User: Which surface of the target does this minibinder cover? The target is 2-oxo-4-hydroxy-4-carboxy-5-ureidoimidazoline decarboxylase from Branchiostoma.

Target sequence: MAARPTARHVEALNKLSFVDFVGKLGNIVERCPVVAAAVWSERPFSSAQGVHEAACKFIDGLPTNGREGLLRCHPDLAGALAREGRLSSESTGEQRTAGLLDLTTEEQADISRLNARYKDKFGFPFVLCVRLNKRGAVLKGLKTRINNSKEDEIHTGIEEVKKICWLRLVDILQREQVDTISKL

Starting binder: DKFKKLLEKLMKVDVKILKLLVKHKNVDLEVFNNVFLILDEAAEDPDYDKDDLAEALEDYFEDTVKPNAGDNKELKKAAKEFLKILRELEKEI

This is the structural model for those sequences.
């Protein structure tokens, strides 16, 4: 039986001030807290899905250069920030689970070259929800998706952002359940 | 406190401006996101004082908010509201 966020989890979000809401949800879209800020006005939420739908609606309402800018906020998978230990805690956990933090020298070189080529062609990093994919998916995706049109890659990257957003939101709500108990 | 309330008010106006912009012109979301990154930096660096924050917010207004308002009447009104709140925030330093 799968657990899902309850109305009680979302009630805690609804009670947060603007600043606390943005602080808690600010990284559901990586390094793009303006999405959480834009979503805040849609309170009260009745479900986690309602929060996610509001975020997706805001993202889908952005013009093309807005969606490109949102993609540019994301770090490279297995990139310099990962090697320097400067990823967000969310991105660190995601990339570690996918095996991207312990690549061989050869694997790292291949991914670095492909990331650079992808960014040169499209103007934004390759985005993939690694929690929903197998380890080889990054290399395979980089090799195949570079052949897509820029318009198709904006769409595909945004759909991956939405998947990441949902998984991060669920993680936050699970922590909020624990935090609510301690506040009593 | 009053400083925190003014910051919150300023960020709400920033979001209002962004929502207005997305309806009628290409907008670079990355630059409108910068104000929140400025706040994160200020919160993490104990040497980052309120004068540094005000300077960063003024640069943000001049480089991002004001130019993107252009000649649009509704956007110019929102940019003026942003500036008014920024001036009030500066008085609290």
């Amino acid at each position: 039986m799968a657990a899902r966020p309850t109305a009680r989890h979302v009630e805690a979000l609804n009670k947060l001030s603007f600043v606390d809401f943005v602080g808690k949800l600010g990284n559901i879209v990586e390094r793009c807290p303006v999405v959480a800020a834009a979503v805040w006005s849609e309170r009260p939420f009745s479900s986690a899905q309602g929060v996610h739908e509001a975020a997706c609606k805001f993202i889908d309402g952005l013009p093309t250069n807005g969606r490109e800018g949102l993609l540019r906020c994301h770090p490279d998978l297995a990139g310099a920030l990962a090697r320097e230990g400067r990823l967000s805690s969310e991105s660190t956990g995601e990339q570690r689970t996918a095996g991207l933090l312990d690549l061989t020298t050869e694997e790292q070189a291949d991914i670095s070259r492909l990331n650079a080529r992808y960014k040169d062609k499209f103007g934004f990093p390759f985005v993939l929800c690694v929690r929903l994919n197998k380890r080889g998916a990054v290399l395979k995706g980089l090799k195949t998706r570079i052949n897509n049109s820029k318009e198709d890659e904006i769409h595909t990257g945004i759909e991956e952002v939405k998947k990441i957003c949902w998984l991060r939101l669920v993680d936050i709500l699970q922590r909020e359940q624990v935090d609510t108990i301690s506040k009593l | 406190d009053k400083f925190k309330k003014l910051l919150e008010k300023l960020m709400k106006v920033d979001v209002k401006i962004l929502k207005l912009l997305v309806k009628h012109k290409n907008v670079d979301l990355e630059v409108f996101n910068n104000v929140f990154l400025i706040l994160d930096e200020a919160a993490e660096d104990p040497d980052y004082d309120k004068d540094d924050l005000a300077e960063a917010l003024e640069d943000y207004f001049e480089d991002t908010v004001k130019p993107n308002a252009g000649d649009n009447k509704e956007l110019k009104k929102a940019a003026k509201e942003f500036l008014k709140i920024l001036r009030e925030l500066e008085k609290e330093i």

Reply: It covers a mostly helical, largely nonpolar patch, including target Phe18, Val19, Pro33, Val34 and Leu62, with polar Ser41, Asn65 and Arg72 alongside. The binder presents two helices and their connecting loop. Every structure and outcome here is computed, with no measurements behind it.

User: Do Met11 to Ile and Val15 to Ile leave binding intact?

Reply: No, they are predicted to impair it. On the first helix, Ile11 still meets target Phe18, while Ile15 keeps target Ala37 and trades Ala38 for Phe18. Binder Phe36 loses target Val22. Neither substitution can be blamed individually, and the starting design remains the current lead.

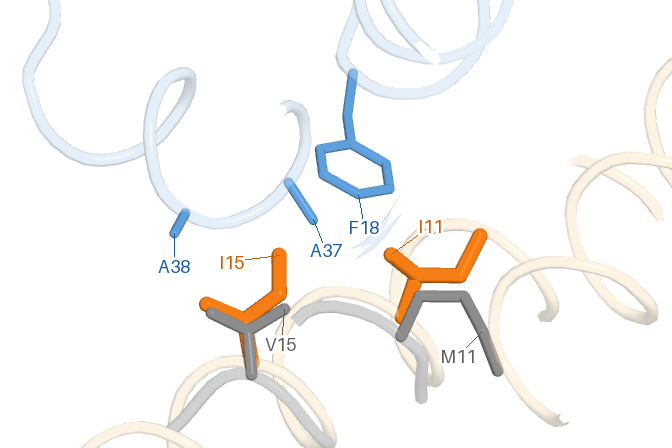
Binder Val15 to Ile and Met11 to Ile near target Phe18, Ala37 and Ala38, with old side chains gray, new ones orange and target residues blue. Here and below, any dashes link polar atoms that lie close in one sampled model; the text follows the consensus of the predictions, so the two can differ.

User: If the binder carried Glu30 to Arg and Leu37 to Ala, would binding get stronger?

Reply: No, it is expected to weaken instead. Both second-helix positions lose touch: Glu30 gives up its salt bridge with target Arg72, and Leu37 its faint contact with target Arg31. Placing a positive charge near Arg72 plausibly hurts.

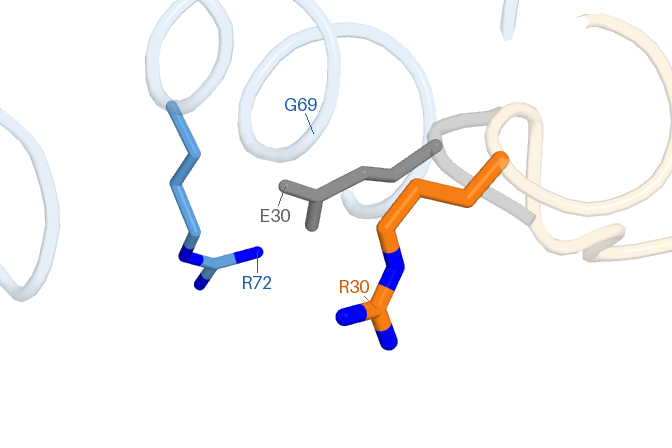
Binder Glu30 to Arg with target Gly69 and Arg72.

User: How's binding affected by Leu18 to Met, Leu29 to Tyr and Phe36 to Lys?

Reply: Very negatively, in the prediction, and the binder shifts. Met18 keeps target Val34, but Tyr29 reaches only target Gly69, whereas leucine nestles among Cys32, Val34, Leu62, Gly66 and Leu70. Lys36 loses target Val34 and Ala37. A bulky ring and a charge may both fit these nonpolar sites poorly.

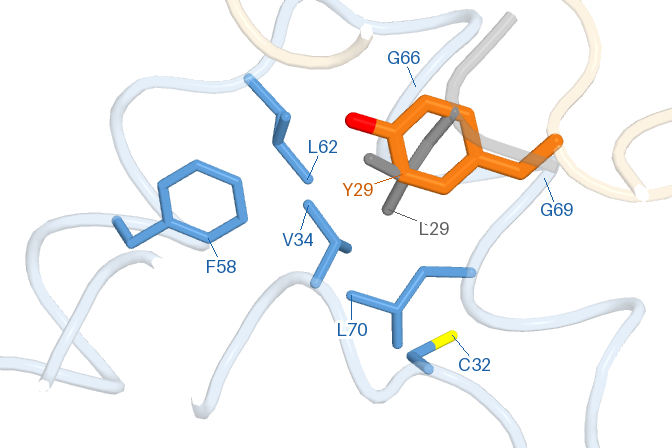
Binder Leu29 to Tyr with target Cys32, Val34, Leu62, Gly69 and Leu70.

User: Would I regret ordering Glu8 to Thr, Lys19 to Tyr and Asp28 to Asn, binding-wise?

Reply: Probably; predicted binding gets much worse, with no reliable placement of the binder. In the current lead, Glu8 lies against target Phe18 and Val19, Lys19 hydrogen-bonds to target Ser41 and the Ala38 backbone, and Asp28 pairs with target Arg72. Disturbing all three may remove too much support.

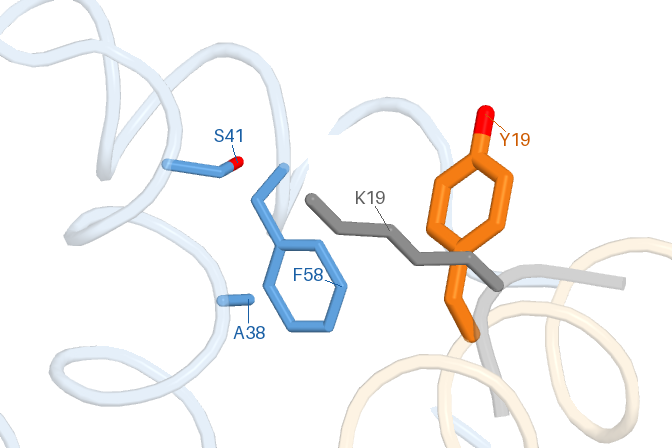
Binder Lys19 to Tyr, laid onto the earlier pose, with target Ala38, Ser41 and Phe58.

User: Does a candidate with Glu8 to Leu, Lys12 to Glu and Glu30 to Ile bind less or more avidly than the current lead?

Reply: Less avidly, as modelled. Leu8 leaves target Phe18 and Val19. Glu12 only grazes target Trp40, whereas lysine's longer chain covers both it and Phe18. Ile30 exchanges the salt bridge with target Arg72 for contact with Gly69, so the added hydrophobic residues appear to buy little.

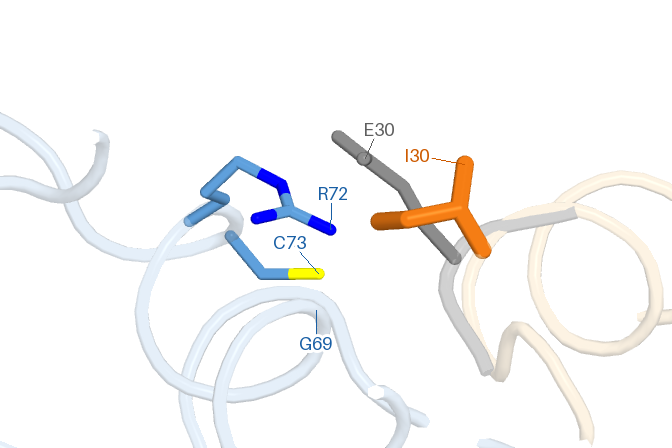
Binder Glu30 to Ile with target Gly69, Arg72 and Cys73.

User: I'm worried Leu18 to Glu and Lys25 to Val might wreck binding. Should I be?

Reply: Yes, binding is predicted to worsen sharply. Glu18 still meets target Val34, but the binder moves and its Leu29 loses that valine. Loop position 25 merely brushes target Asn65 instead of Pro63. A likely cost is pressing a carboxylate against a nonpolar surface.

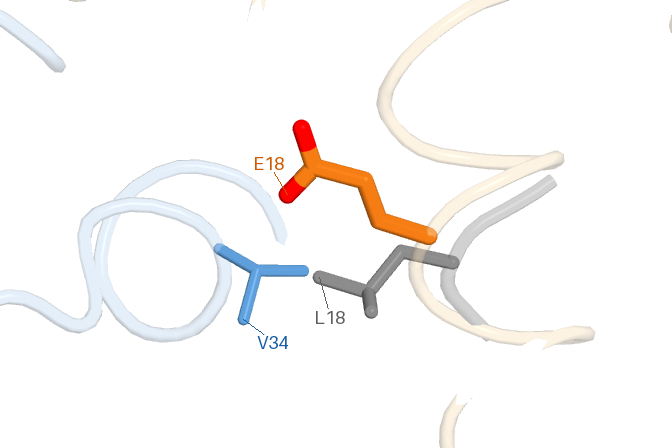
Binder Leu18 to Glu beside target Val34, with the old binder laid onto the new pose.

User: Does binding survive Val22 to Leu, Glu30 to Tyr and Asn33 to Trp intact?

Reply: No, the prediction is weaker binding. Leu22 moves from target Pro63 to Leu62, and Tyr30 meets target Arg31 in place of the Arg72 salt bridge. Asn33's hydrogen bonds to the backbone of target Arg31 and Val34 disappear, leaving tryptophan against Pro33 alone. The ring may be too large here.

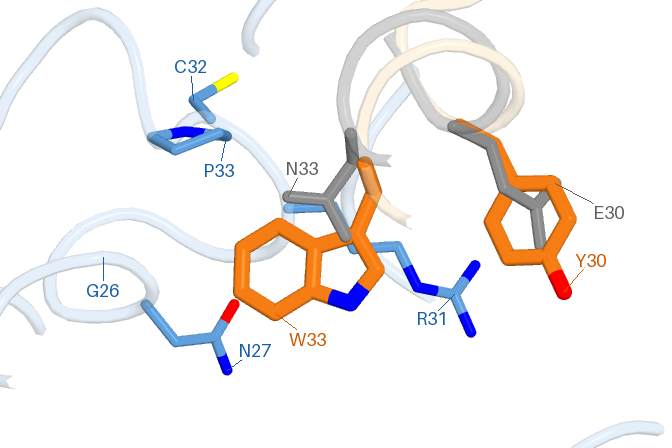
Binder Asn33 to Trp and Glu30 to Tyr near target Arg31, Cys32 and Pro33, with the old binder laid onto the new pose.

User: Would Val13 to Thr, Asn33 to Ser and Phe36 to Leu strengthen binding?

Reply: No, predicted binding stays about the same. Position 13 is away from the target either way. Ser33 loses the hydrogen bonds and touches only target Cys32, while Leu36 keeps target Pro33 and Val34 but releases Val22 and Ala37. Binder Met11 picks up target Val22. Smaller residues seem tolerated, though opposing effects could cancel.

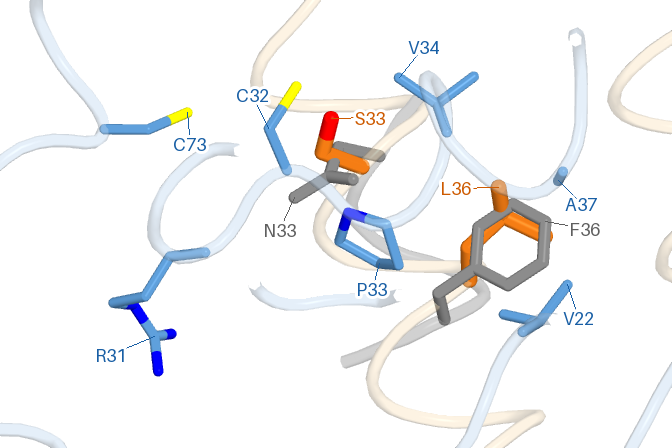
Binder Asn33 to Ser and Phe36 to Leu with target Val22, Cys32, Pro33, Val34 and Ala37.

User: What do Lys25 to Gly and Phe36 to Leu do to binding?

Reply: They improve it in the prediction, and this candidate becomes the current lead. Leu36 again holds target Pro33 and Val34, and position 25 still only skims target Pro63. Binder Leu29 even loses target Cys32, so contacts don't explain the gain. Glycine might ease the loop's turn, or leucine might fit more comfortably.

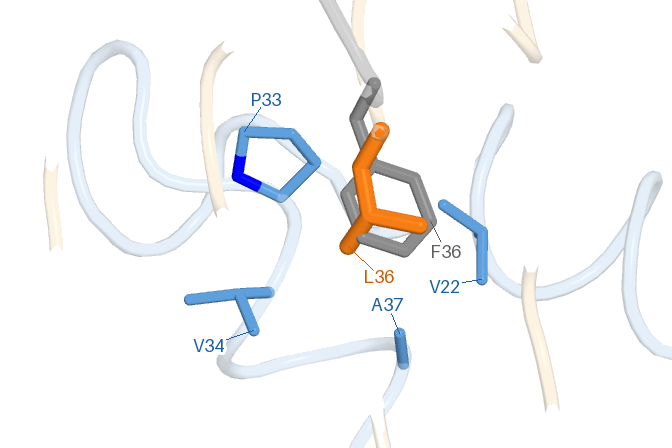
Binder Phe36 to Leu with target Val22, Pro33, Val34 and Ala37.

User: Are Lys12 to Val and Val27 to Ser substitutions I'd regret ordering?

Reply: Probably; computed binding gets worse. Val12 keeps target Phe18 but loses Trp40. Ser27 retains the backbone hydrogen bond to target Asn65 but loses valine's contact with Pro63. Binder Lys19 gains a salt bridge with target Glu42, apparently too little to offset the lost nonpolar contact.

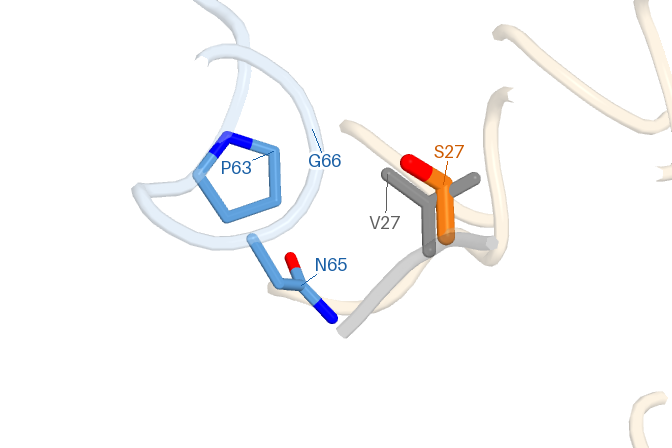
Binder Val27 to Ser with target Pro63, Asn65 and Gly66.

User: With Leu18 to Asp, Val27 to Leu and Glu44 to Ala, is binding less or more avid?

Reply: Far less avid, as predicted, with no trustworthy bound arrangement. In the current lead, Leu18 meets target Val34, Val27 meets target Pro63 and Asn65, and Glu44 hardly reaches target Val19. Acid at 18 is again a suspect, though the other substitutions could contribute.

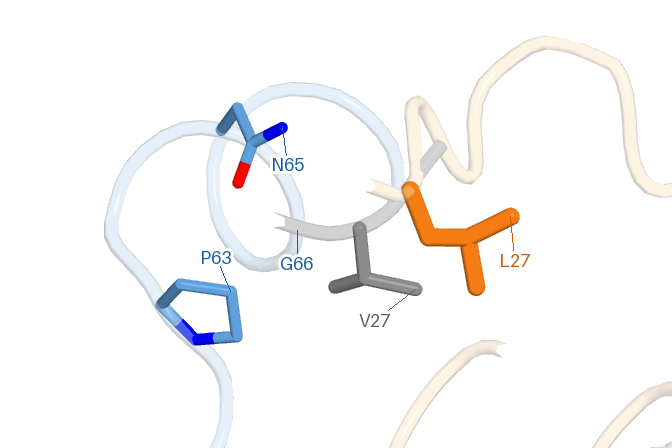
Binder Val27 to Leu with target Pro63, Asn65 and Gly66.

User: Should I worry about Val15 to Ile, Leu18 to Met and Phe32 to His?

Reply: No, they are expected to enhance binding, and all three enter the current lead. Ile15 keeps target Ala37 and swaps Ala38 for Val34. Met18 holds target Val34 and extends to Phe58, while His32 makes a glancing new contact with Val34. Fuller nonpolar coverage may explain it. Ile15 and Met18 each appear in an earlier losing candidate, so their company matters.

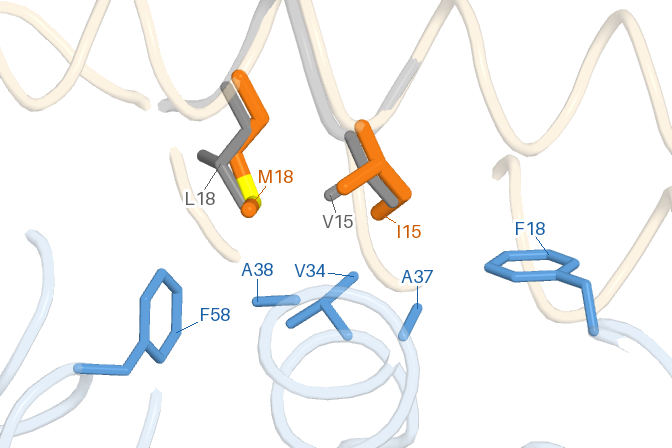
Binder Val15 to Ile and Leu18 to Met with target Val34, Ala37, Ala38 and Phe58.

User: Do Ile15 to Val and Asn33 to Trp preserve binding?

Reply: No, they severely impair predicted binding, and the binder's position becomes uncertain. Both original residues contact target Val34, with Asn33 hydrogen-bonding to its backbone. Valine at 15 serves in earlier leads, so suspicion falls more on the bulky tryptophan.

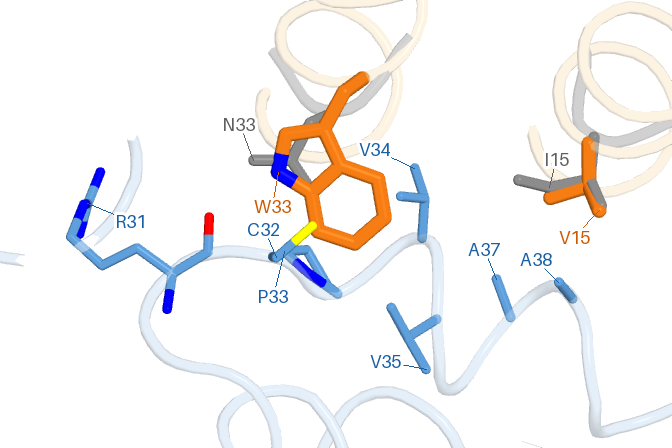
Binder Asn33 to Trp and Ile15 to Val, laid onto the earlier pose, with target Cys32, Pro33, Val34 and Ala37.

User: If the binder carried Leu37 to Lys, Asp40 to Met and Ala43 to Tyr, would it bind more strongly?

Reply: Yes, predicted binding gets stronger, making this the current lead. Along the second helix, Lys37 maintains contact with target Pro33. Met40 covers target Val19 and Val22, where aspartate only grazes Val19. Tyr43 reaches that same Val19, which alanine doesn't, and so does binder Met11. Together they seem to bury more of this hydrophobic patch.

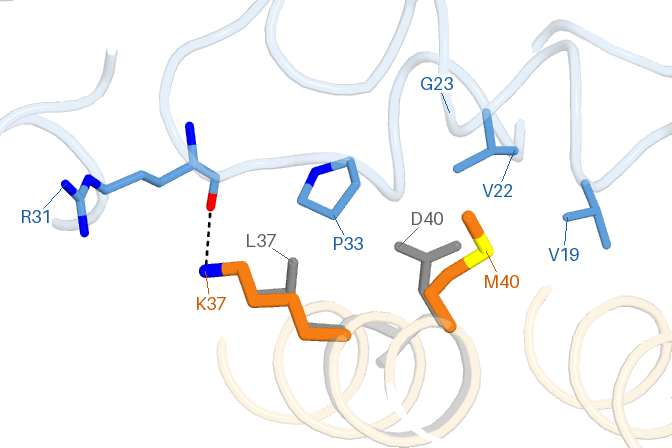
Binder Leu37 to Lys and Asp40 to Met with target Val19, Val22 and Pro33.

User: How is binding affected by Met11 to Ser, Asn26 to His and Asn33 to Asp?

Reply: Negatively, by prediction. Ser11 keeps target Phe18 but loses Val19, and His26 drops the hydrogen bond to target Asn65. Asp33 retains the bond to target Val34's backbone but loses Pro33, and brings charge into mostly nonpolar surroundings. Any of these could matter.

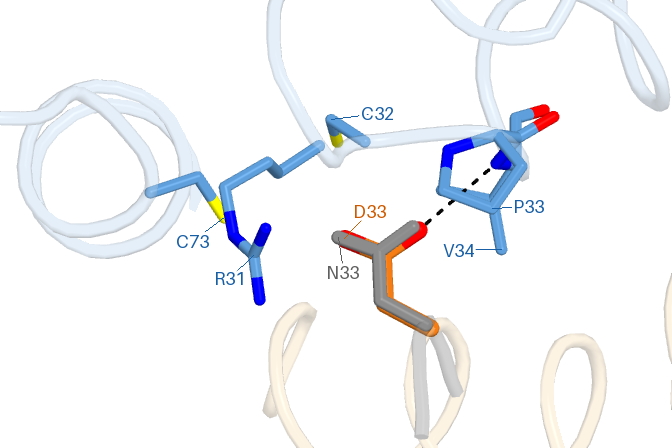
Binder Asn33 to Asp with target Cys32, Pro33 and Val34.

User: Would I regret Met18 to Phe, Asn33 to Tyr and Tyr43 to Ile?

Reply: Probably; modelled binding gets worse despite new contacts. Phe18 adds target Leu62, and Ile43 keeps target Val19. Tyr33 reaches target Gly66, Gly69 and Leu70, moving its hydrogen bond from the Val34 backbone to Gly66. However, binder Leu29 loses target Leu62 and binder Val27 loses target Pro63, suggesting the rings crowd their neighbors.

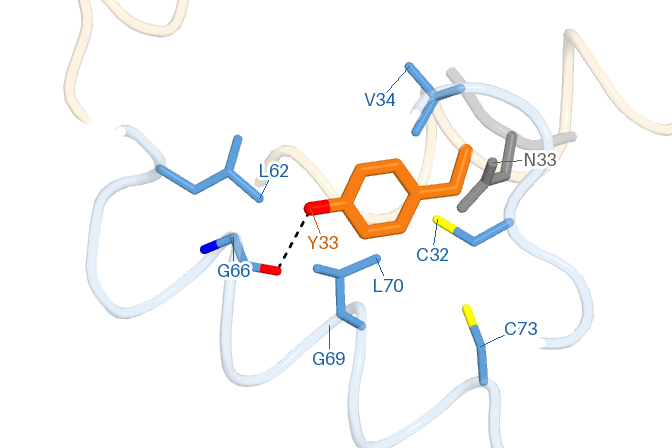
Binder Asn33 to Tyr with target Val34, Gly66, Gly69 and Leu70.

User: Do Met40 to Lys, Tyr43 to Phe and Glu44 to Ile make binding less or more avid?

Reply: About equally avid, as computed, so the current lead stays. Phe43 keeps target Val19, Lys40 only brushes target Val22 and Gly23, and Ile44 makes no lasting contact. Binder Glu30 loses its salt bridge with target Arg72, while binder Glu8 gains a hydrogen bond to target Phe18's backbone. The contacts don't clearly explain the tie.

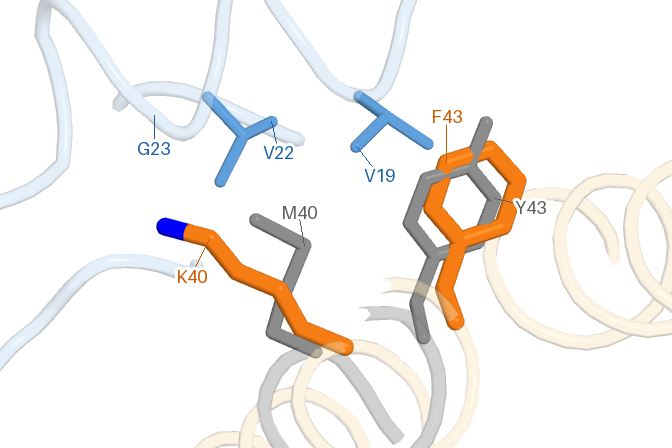
Binder Met40 to Lys and Tyr43 to Phe with target Val19, Val22 and Gly23.

User: Which design comes out best, and what does this target want?

Reply: The best carries Val15 to Ile, Leu18 to Met, Lys25 to Gly, Phe32 to His, Phe36 to Leu, Leu37 to Lys, Asp40 to Met and Ala43 to Tyr. It is predicted to bind far better than the start, with a confidently modelled interface.

Final binder: DKFKKLLEKLMKVDIKIMKLLVKHGNVDLEVHNNVLKILMEAYEDPDYDKDDLAEALEDYFEDTVKPNAGDNKELKKAAKEFLKILRELEKEI

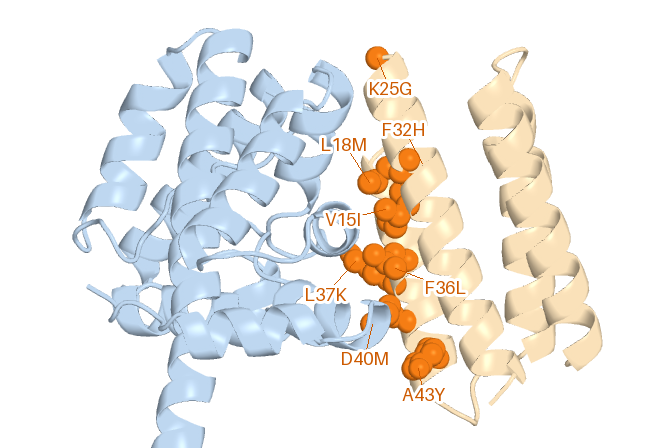
The final complex, with the target pale blue, the binder pale orange and side chains that differ from the start as orange spheres.

The predictions favor medium-sized hydrophobic side chains around target Val34, supplied by binder Ile15, Met18, Leu29 and Leu36. They also favor covering target Phe18, Val19 and Trp40 with the long chains of binder Glu8, Met11 and Lys12, with Met40 and an aromatic residue at 43 joining in over Val19, though Met40 appears replaceable.

Binder position 33 seems to need something small and neutral, with asparagine able to bond to the target backbone. The favored polar links join binder Lys19 to target Ser41, binder Asn26 and the Val27 backbone to target Asn65, and binder Glu30 to target Arg72, although that bridge may not be essential.

On the binder, the predictions argue against acids at 18, large rings at 29 or 33, and charge at 33 or 36. Each substitution comes with others, so these preferences remain inferences.